# A nanobody against a Micrococcales cupin

A lone tryptophan lies on the strands that form this binding site, with acidic side chains and small hydrophobic patches nearby. It belongs to the target, an (S)-ureidoglycine aminohydrolase cupin domain-containing protein from Micrococcales. All structures and outcomes here are computed by a model, and none is measured in an assay.

Target sequence: MSGSRMPEPPLGDLALVPGRAVDLLALALPLAPVAPSDVEEGEPRAGSRTLTRPGSPNSTGGELGVWTLEPGVVTDVEIDETFVVVAGRGTVEIEGGPAEELRPGILMSLTAGMRTRWTITETLRKVYLL

Starting nanobody: DVQLVESGGGLVQPGGSLRLSCAASGRTFSTRSYGWFRQAPGKAREFVVAIYRGGSTEDAVSLEGRFTISRDNAKNTVYLQINSLRPEDTAVYYCASYPGHGMASVEYPEALQYWGQGTLVTVSS

Here is the predicted structure of the unmutated complex.
């Protein structure tokens, strides 16, 4: 534990209100270093924030959120998700497969258990649906 | 989307043991990372131990290995086993996790969005 002694209470909420737009590029996300065991290169920070709650008027029963990753090379074991890249540049390699380009406009789905390697050259931001 | 509920706190004697439970709900229990934190009266909330979605664990070195985290995917529950309890372990213990595709170290509570309400452990002599 460093610096600030008390984390702010988690908000758990919710930029997304019916009829009100969210600027995904301007949305602030809490960032912290990626877990060291997942980093192959660099000292990237990551963060995420849910945009929906179960039971809200715009909920589909899943989690819609925003995720960001700073430049570096990291690995992950994935969960079921669909995402769209809205900012940044990089590639993702899915175990045994070719590097897939990541840039604004890329849509991709992942399934639980996929082992991935993310190479980020420009801070990536994606909207995800779980 | 994730709801966390701690239980198992109570009054224990020094030298004893206690197991805390964190019941988690949501669609991705087995693929999330979880951490335990504690907050003694008048002190900052501090990291205790974490389990990452890949199965690795991390504990605070100052706690001398007395705190062990584990998970039971069938019950959607994360456990904290506390051994050799001391009066200074008196605190409210919290379970926490981050939303969705979080990759940040659990040790950094600023990135954790889902927190339980806590369970009180009192160690009295």

Numbering runs sequentially along each chain, without an antibody numbering scheme. Every replacement is in the binder, and each design is built on and compared with the best design so far.

## CDR3 and CDR2 at the target's strands and acidic edge

How would binding shift with p.Gly100Ser? In CDR3, Gly100 only grazes target Glu63, Ile79, Tyr128 and Leu130.

Prediction: it would probably not shift, so the starting design stays. Serine brushes the same residues except Tyr128, and binder His101 gains packing on target Glu81. The small hydroxyl side chain seems to fit without finding a partner.

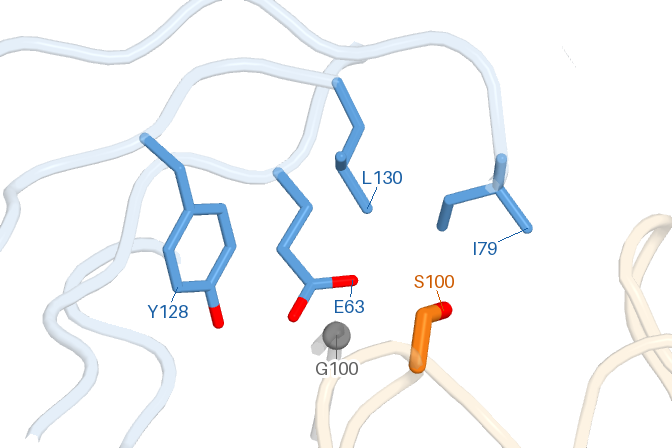
Binder p.Gly100Ser near target Glu63, Ile79, Tyr128 and Leu130, with the old side chain gray, the new one orange and target residues blue. The close-ups each come from a single predicted structure, whose polar contacts are dashed; the text counts only contacts that most of the models share.

Verdict on p.Gly54Arg? This CDR2 glycine has no lasting contact with the target.

Prediction: beneficial, and this becomes the best design so far. Arg54 forms a salt bridge with target Asp38, suggesting that a long, positive side chain reaches an acid that glycine cannot. The pose also moves: binder Thr28 and Thr31 engage target Glu63, while binder Arg32 loses its salt bridge there.

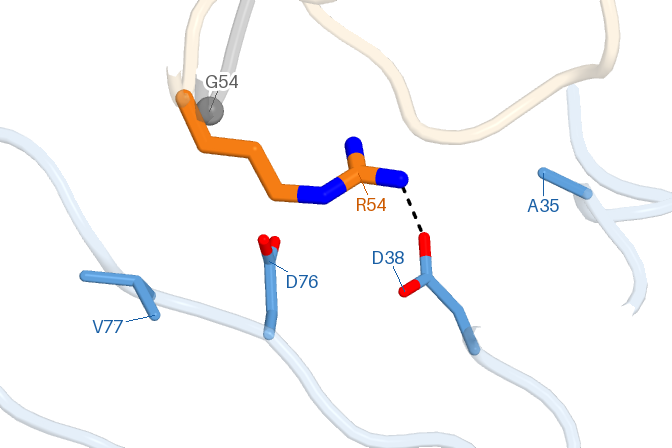
Binder p.Gly54Arg with target Ala35, Asp38, Asp76 and Val77.

What's the binding verdict on p.Met103Gln? Met103, in CDR3, rests against target Val34, Asp38, Val74 and Asp76, and makes a backbone hydrogen bond with Ala35.

Prediction: unfavorable, with weaker binding, so methionine stays. Glutamine keeps the backbone bond and adds hydrogen bonds to target Asp38 and the Thr75 backbone, but loses Val74. Polar bonds, which compete with water, probably fail to repay the lost hydrophobic packing.

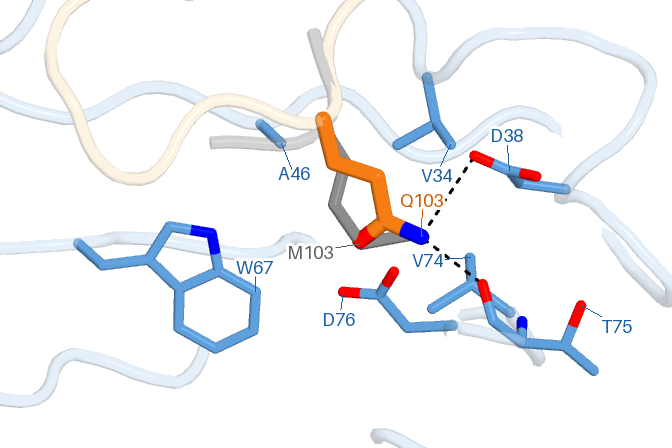
Binder p.Met103Gln among target Val34, Asp38, Trp67, Val74, Thr75 and Asp76.

## The three CDRs across the site

How would binding shift with p.Thr28Asp/p.Gly100Trp/p.Tyr108Leu/p.Gln113Val? CDR1's Thr28 leans on target Glu63, and Gly100 skims the target's Ser48 to Thr50 strand, Glu63 and Tyr128. In CDR3, Tyr108 lies on target Pro33, and Gln113 on target Leu11 and Gly12.

Prediction: it would likely weaken greatly, and the design is dropped. The model finds no reliable docking arrangement. Aspartate could repel Glu63 and tryptophan could crowd the strand, but neither effect is isolated.

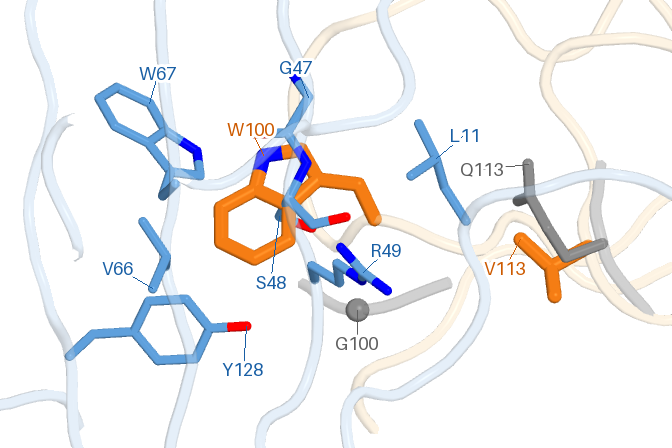
Binder p.Gly100Trp and p.Gln113Val overlaid on the earlier pose, near target Leu11, Ser48, Arg49, Trp67 and Tyr128.

Verdict on p.Arg32Lys/p.Arg54Ser/p.Glu58Gly/p.Tyr108Glu? CDR1's Arg32 pairs with target Asp13, and Arg54 with target Asp38. CDR2's Glu58 brushes target Ala35 and Pro36, while Tyr108 covers target Pro33.

Prediction: detrimental, so none is kept. Lys32 pairs with target Glu63 and Glu108 still touches Pro33, but Ser54 and Gly58 make no stable contacts. Losing the Asp38 salt bridge is a plausible cost, though the other replacements may contribute.

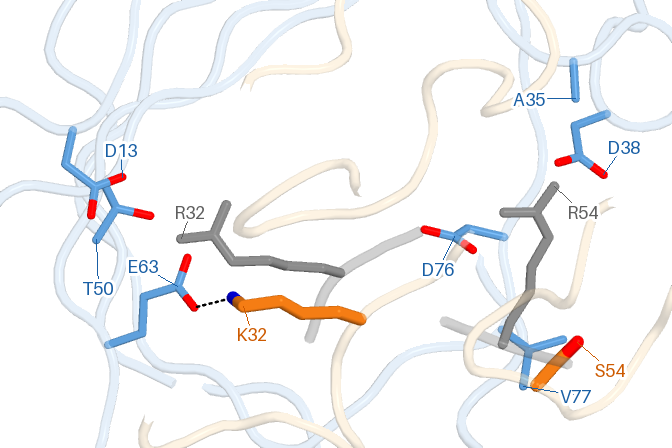
Binder p.Arg54Ser and p.Arg32Lys with target Asp13, Asp38 and Glu63.

What's the binding verdict on p.Arg32Tyr/p.His101Arg/p.Tyr108Leu/p.Tyr114Met? Arg32 and CDR3's Tyr114 both bond to target Asp13, and Tyr108 meets target Pro33. His101, also in CDR3, hydrogen-bonds to target Glu81, packs against Tyr128 and Leu130, and uses its backbone to bond with Ser48 and Tyr128.

Prediction: unfavorable, with much weaker binding, and the design is set aside. No dependable pose emerges. Arginine may not fit the closely surrounded space that histidine's compact ring occupies, but the blame cannot be assigned to one replacement.

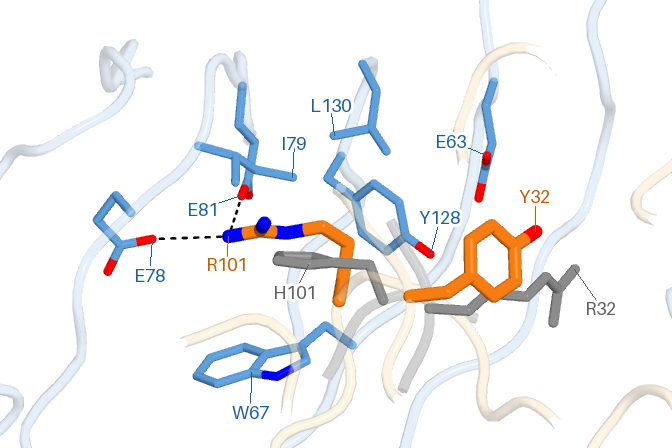
Binder p.His101Arg and p.Arg32Tyr near target Glu63, Trp67, Glu81, Tyr128 and Leu130.

## The arginines of CDR1 and CDR2

How would binding shift with p.Arg32Tyr alone? Arg32 has its salt bridge with target Asp13.

Prediction: it would probably hold steady, and arginine stays. The pose adjusts, and Tyr32 hydrogen-bonds to target Glu63 as binder Thr28 and Thr31 let go of it. A positive charge appears dispensable here, and this replacement alone does not explain the previous result.

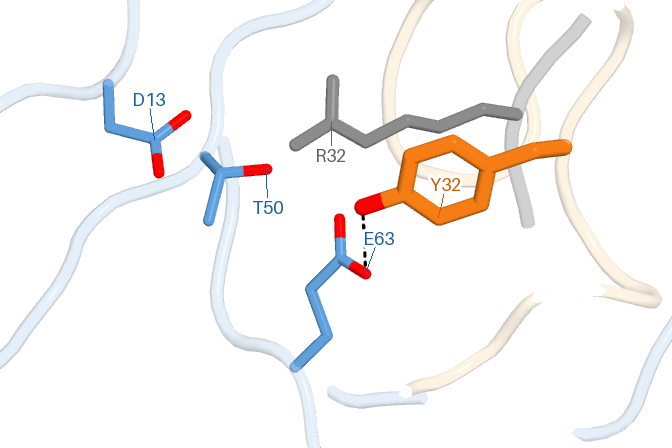
Binder p.Arg32Tyr with target Asp13, Thr50 and Glu63.

Verdict on p.Arg54Lys? Arg54 is paired with target Asp38.

Prediction: neutral, so Arg54 remains. Lysine preserves the salt bridge and also lies against target Val77. Reach and positive charge seem to matter more than arginine's particular shape.

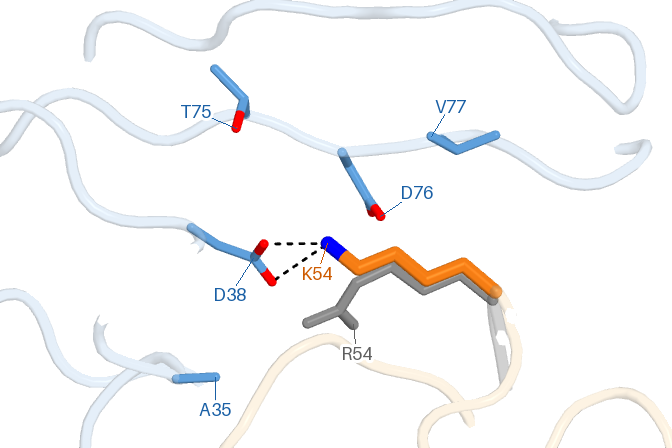
Binder p.Arg54Lys beside target Asp38, Asp76 and Val77.

What's the binding verdict on p.Arg32Leu/p.Arg53His/p.Arg54Trp/p.Gln113Asn? The three arginines pair with target Asp13, Asp76 and Asp38, respectively. CDR2's Arg53 also bonds to the target's Val77 backbone and rests on Ile79, while Gln113 touches target Leu11 and Gly12.

Prediction: unfavorable by a wide margin, and nothing carries forward. The model cannot place the binder with confidence. Removing so much positive charge opposite an acidic surface is a likely reason, although the individual effects are unresolved.

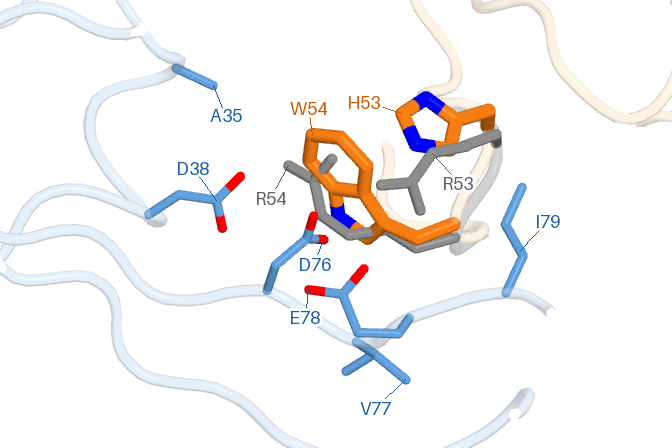
Binder p.Arg53His and p.Arg54Trp overlaid on the earlier pose, near target Asp38, Asp76, Val77 and Ile79.

## CDR3 and its neighbors along the Pro33 loop and Arg49 strand

How would binding shift with p.Tyr34Met/p.Ser105Asp/p.Pro109Glu/p.Leu112Phe? Ser105, in CDR3, shares a backbone hydrogen bond with target Pro33. CDR1's Tyr34 and CDR3's Pro109 and Leu112 have no persistent target contacts.

Prediction: it would probably strengthen greatly, making this the best design so far. Asp105 keeps the backbone bond and adds packing on target Ala35. Phe112 grazes target Arg49, while Met34 and Glu109 remain out of steady contact. In the shifted pose, binder Arg32 regains target Glu63, Arg54 meets target Val77, and Pro99 settles on target Ser48. The modest direct contacts do not explain so large a gain. CDR3 may be better seated, but no single replacement can take the credit.

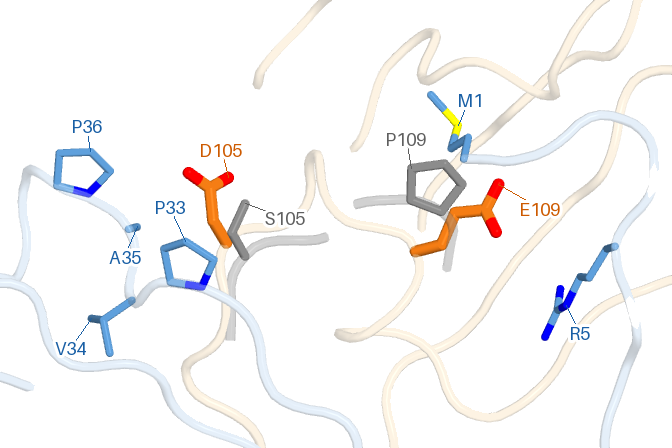
Binder p.Ser105Asp and p.Pro109Glu with target Arg5, Pro33, Val34, Ala35 and Pro36.

Verdict on p.Arg53Pro/p.Pro99Asn/p.Met103Ala/p.Gln113Ser? Arg53 holds target Asp76, Val77 and Ile79. CDR3's Pro99 lies on target Ser48 and Arg49, and Met103 on target Trp67, Val74 and Asp76. Gln113 now packs against target Arg49 and Thr50 and hydrogen-bonds to the Thr50 backbone.

Prediction: strongly detrimental, so all are discarded. No convincing pose is found. Giving up a salt bridge, hydrophobic bulk and strand contacts together probably leaves too little to hold the binder in place.

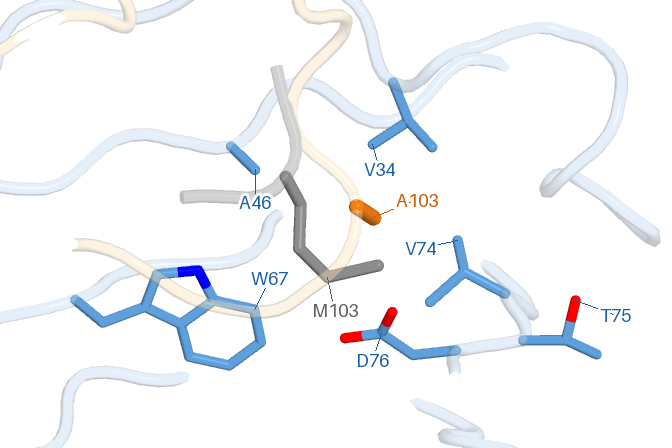
Binder p.Met103Ala near target Val34, Trp67, Val74 and Asp76.

What's the binding verdict on p.Thr28Asn/p.Arg32Gln/p.Glu109Arg/p.Gln113Arg? Thr28 skims target Glu63, and Arg32 forms a salt bridge with it. Glu109 has no stable partner, while Gln113 sits on target Arg49 and Thr50.

Prediction: unfavorable, with far weaker binding, and the best design so far stands. The binder's placement becomes uncertain. The new arginines may repel target Arg49, though this combination cannot establish that.

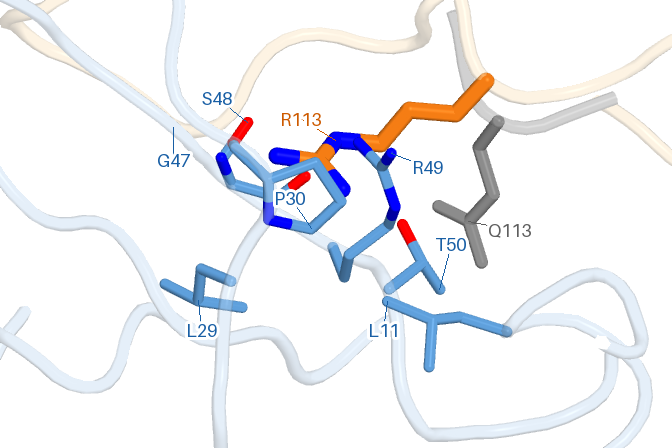
Binder p.Gln113Arg overlaid on the earlier pose, near target Leu11, Pro30, Arg49 and Thr50.

How would binding shift with p.Asp105Tyr? Asp105 makes a backbone bond with target Pro33 and touches Ala35.

Prediction: it would likely weaken sharply, so aspartate stays. Tyrosine keeps both contacts and adds target Pro36, but the pose moves. Binder Pro99 leaves target Arg49, and binder Glu110 leaves target Pro30 and Leu31. The bulky ring seems to gain local contact at the expense of the rest of CDR3.

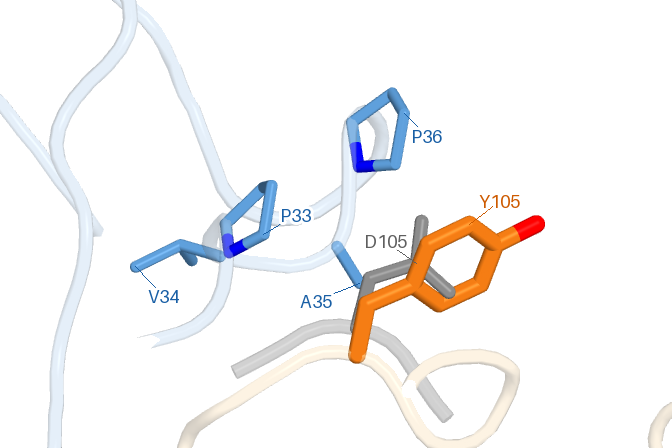
Binder p.Asp105Tyr beside target Pro33, Val34, Ala35 and Pro36.

Verdict on p.Gln113Asn? Gln113 lies across target Arg49 and Thr50, bonding to the Thr50 backbone.

Prediction: strongly detrimental, and glutamine is retained. Asn113 bonds to target Asp13 instead. As the pose changes, binder Gly100 loses target Thr50, Pro99 loses target Arg49, and Glu110 loses target Pro30. One methylene shorter, the amide probably cannot hold the strand in the same way.

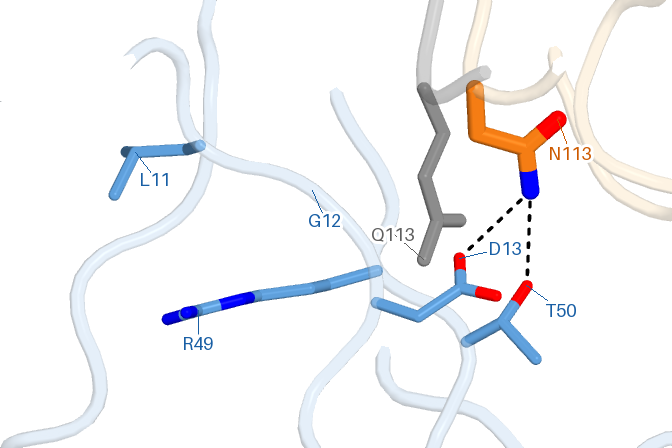
Binder p.Gln113Asn with target Asp13, Arg49 and Thr50.

What's the binding verdict on p.Pro99Gly/p.Asp105Ser/p.Glu109Pro/p.Gln113Asp? Pro99 rests on target Ser48 and Arg49, Asp105 on target Pro33 and Ala35, and Gln113 on target Arg49 and Thr50. Glu109 has no regular contact.

Prediction: unfavorable, with much weaker binding, so the design is not adopted. Gly99 bonds to target Ser48 through its backbone, Ser105 keeps aspartate's contacts, and Pro109 stays free. In an altered pose, Asp113 sits near the like-charged target Asp13, and binder His101 leaves target Trp67. Shortening residue 113 and adding repulsion plausibly hurt, but the other replacements may share the cost.

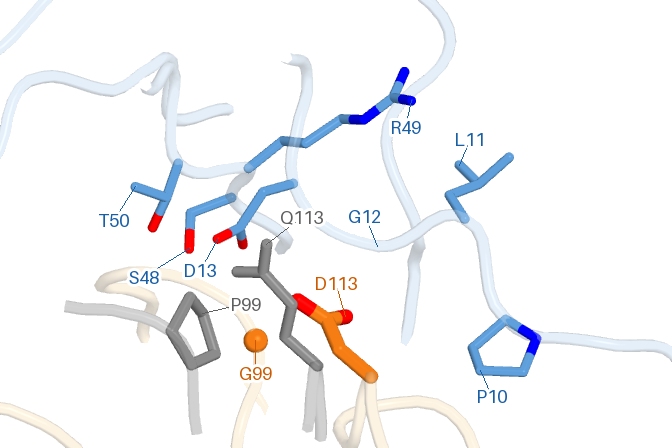
Binder p.Gln113Asp and p.Pro99Gly with target Asp13, Ser48, Arg49 and Thr50.

## The whole interface

The best design overall carries p.Tyr34Met/p.Gly54Arg/p.Ser105Asp/p.Pro109Glu/p.Leu112Phe. It is predicted to bind far better than the starting nanobody, with a confidently modelled interface.

Final sequence: DVQLVESGGGLVQPGGSLRLSCAASGRTFSTRSMGWFRQAPGKAREFVVAIYRRGSTEDAVSLEGRFTISRDNAKNTVYLQINSLRPEDTAVYYCASYPGHGMADVEYEEAFQYWGQGTLVTVSS

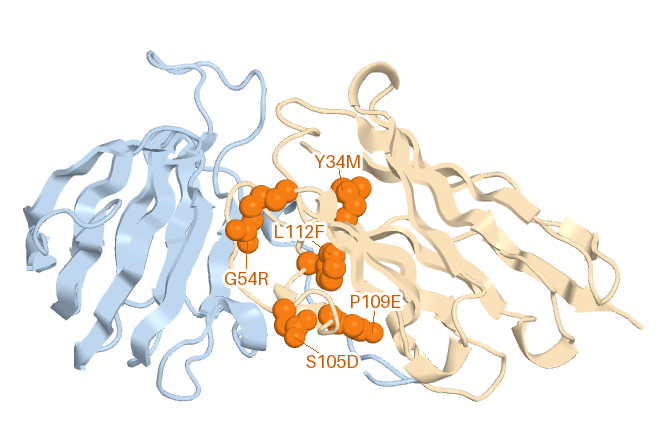
The final complex, with the target pale blue, the binder pale orange and side chains that differ from the start as orange spheres.

The predictions favor a CDR3 seated along the target's Ser48 to Thr50 strand. Binder Pro99, Gly100 and His101 lie there, with histidine's ring against target Trp67 and Tyr128. Position 100 tolerates a small serine in the starting design. Single replacements support a full-length glutamine at 113, hydrophobic methionine at 103 against target Val74, and a compact residue at 105 beside target Pro33 and Ala35. Binder Tyr108 and Glu110 also cover the target's Pro30 to Pro33 loop, though neither is tested alone.

At the acidic edge, the predictions favor a long, positive side chain at binder position 54, which pairs with target Asp38 in earlier poses and packs on Val77 in the final one. Binder Arg53 pairs with target Asp76, and Arg32 with target Glu63, although tyrosine at 32 does about as well in an earlier design.

The predictions argue against a polar amide at 103, a bulky ring at 105, a shorter side chain at 113, and stripping the arginines together. An added local contact seems worth having only when the rest of CDR3 stays seated.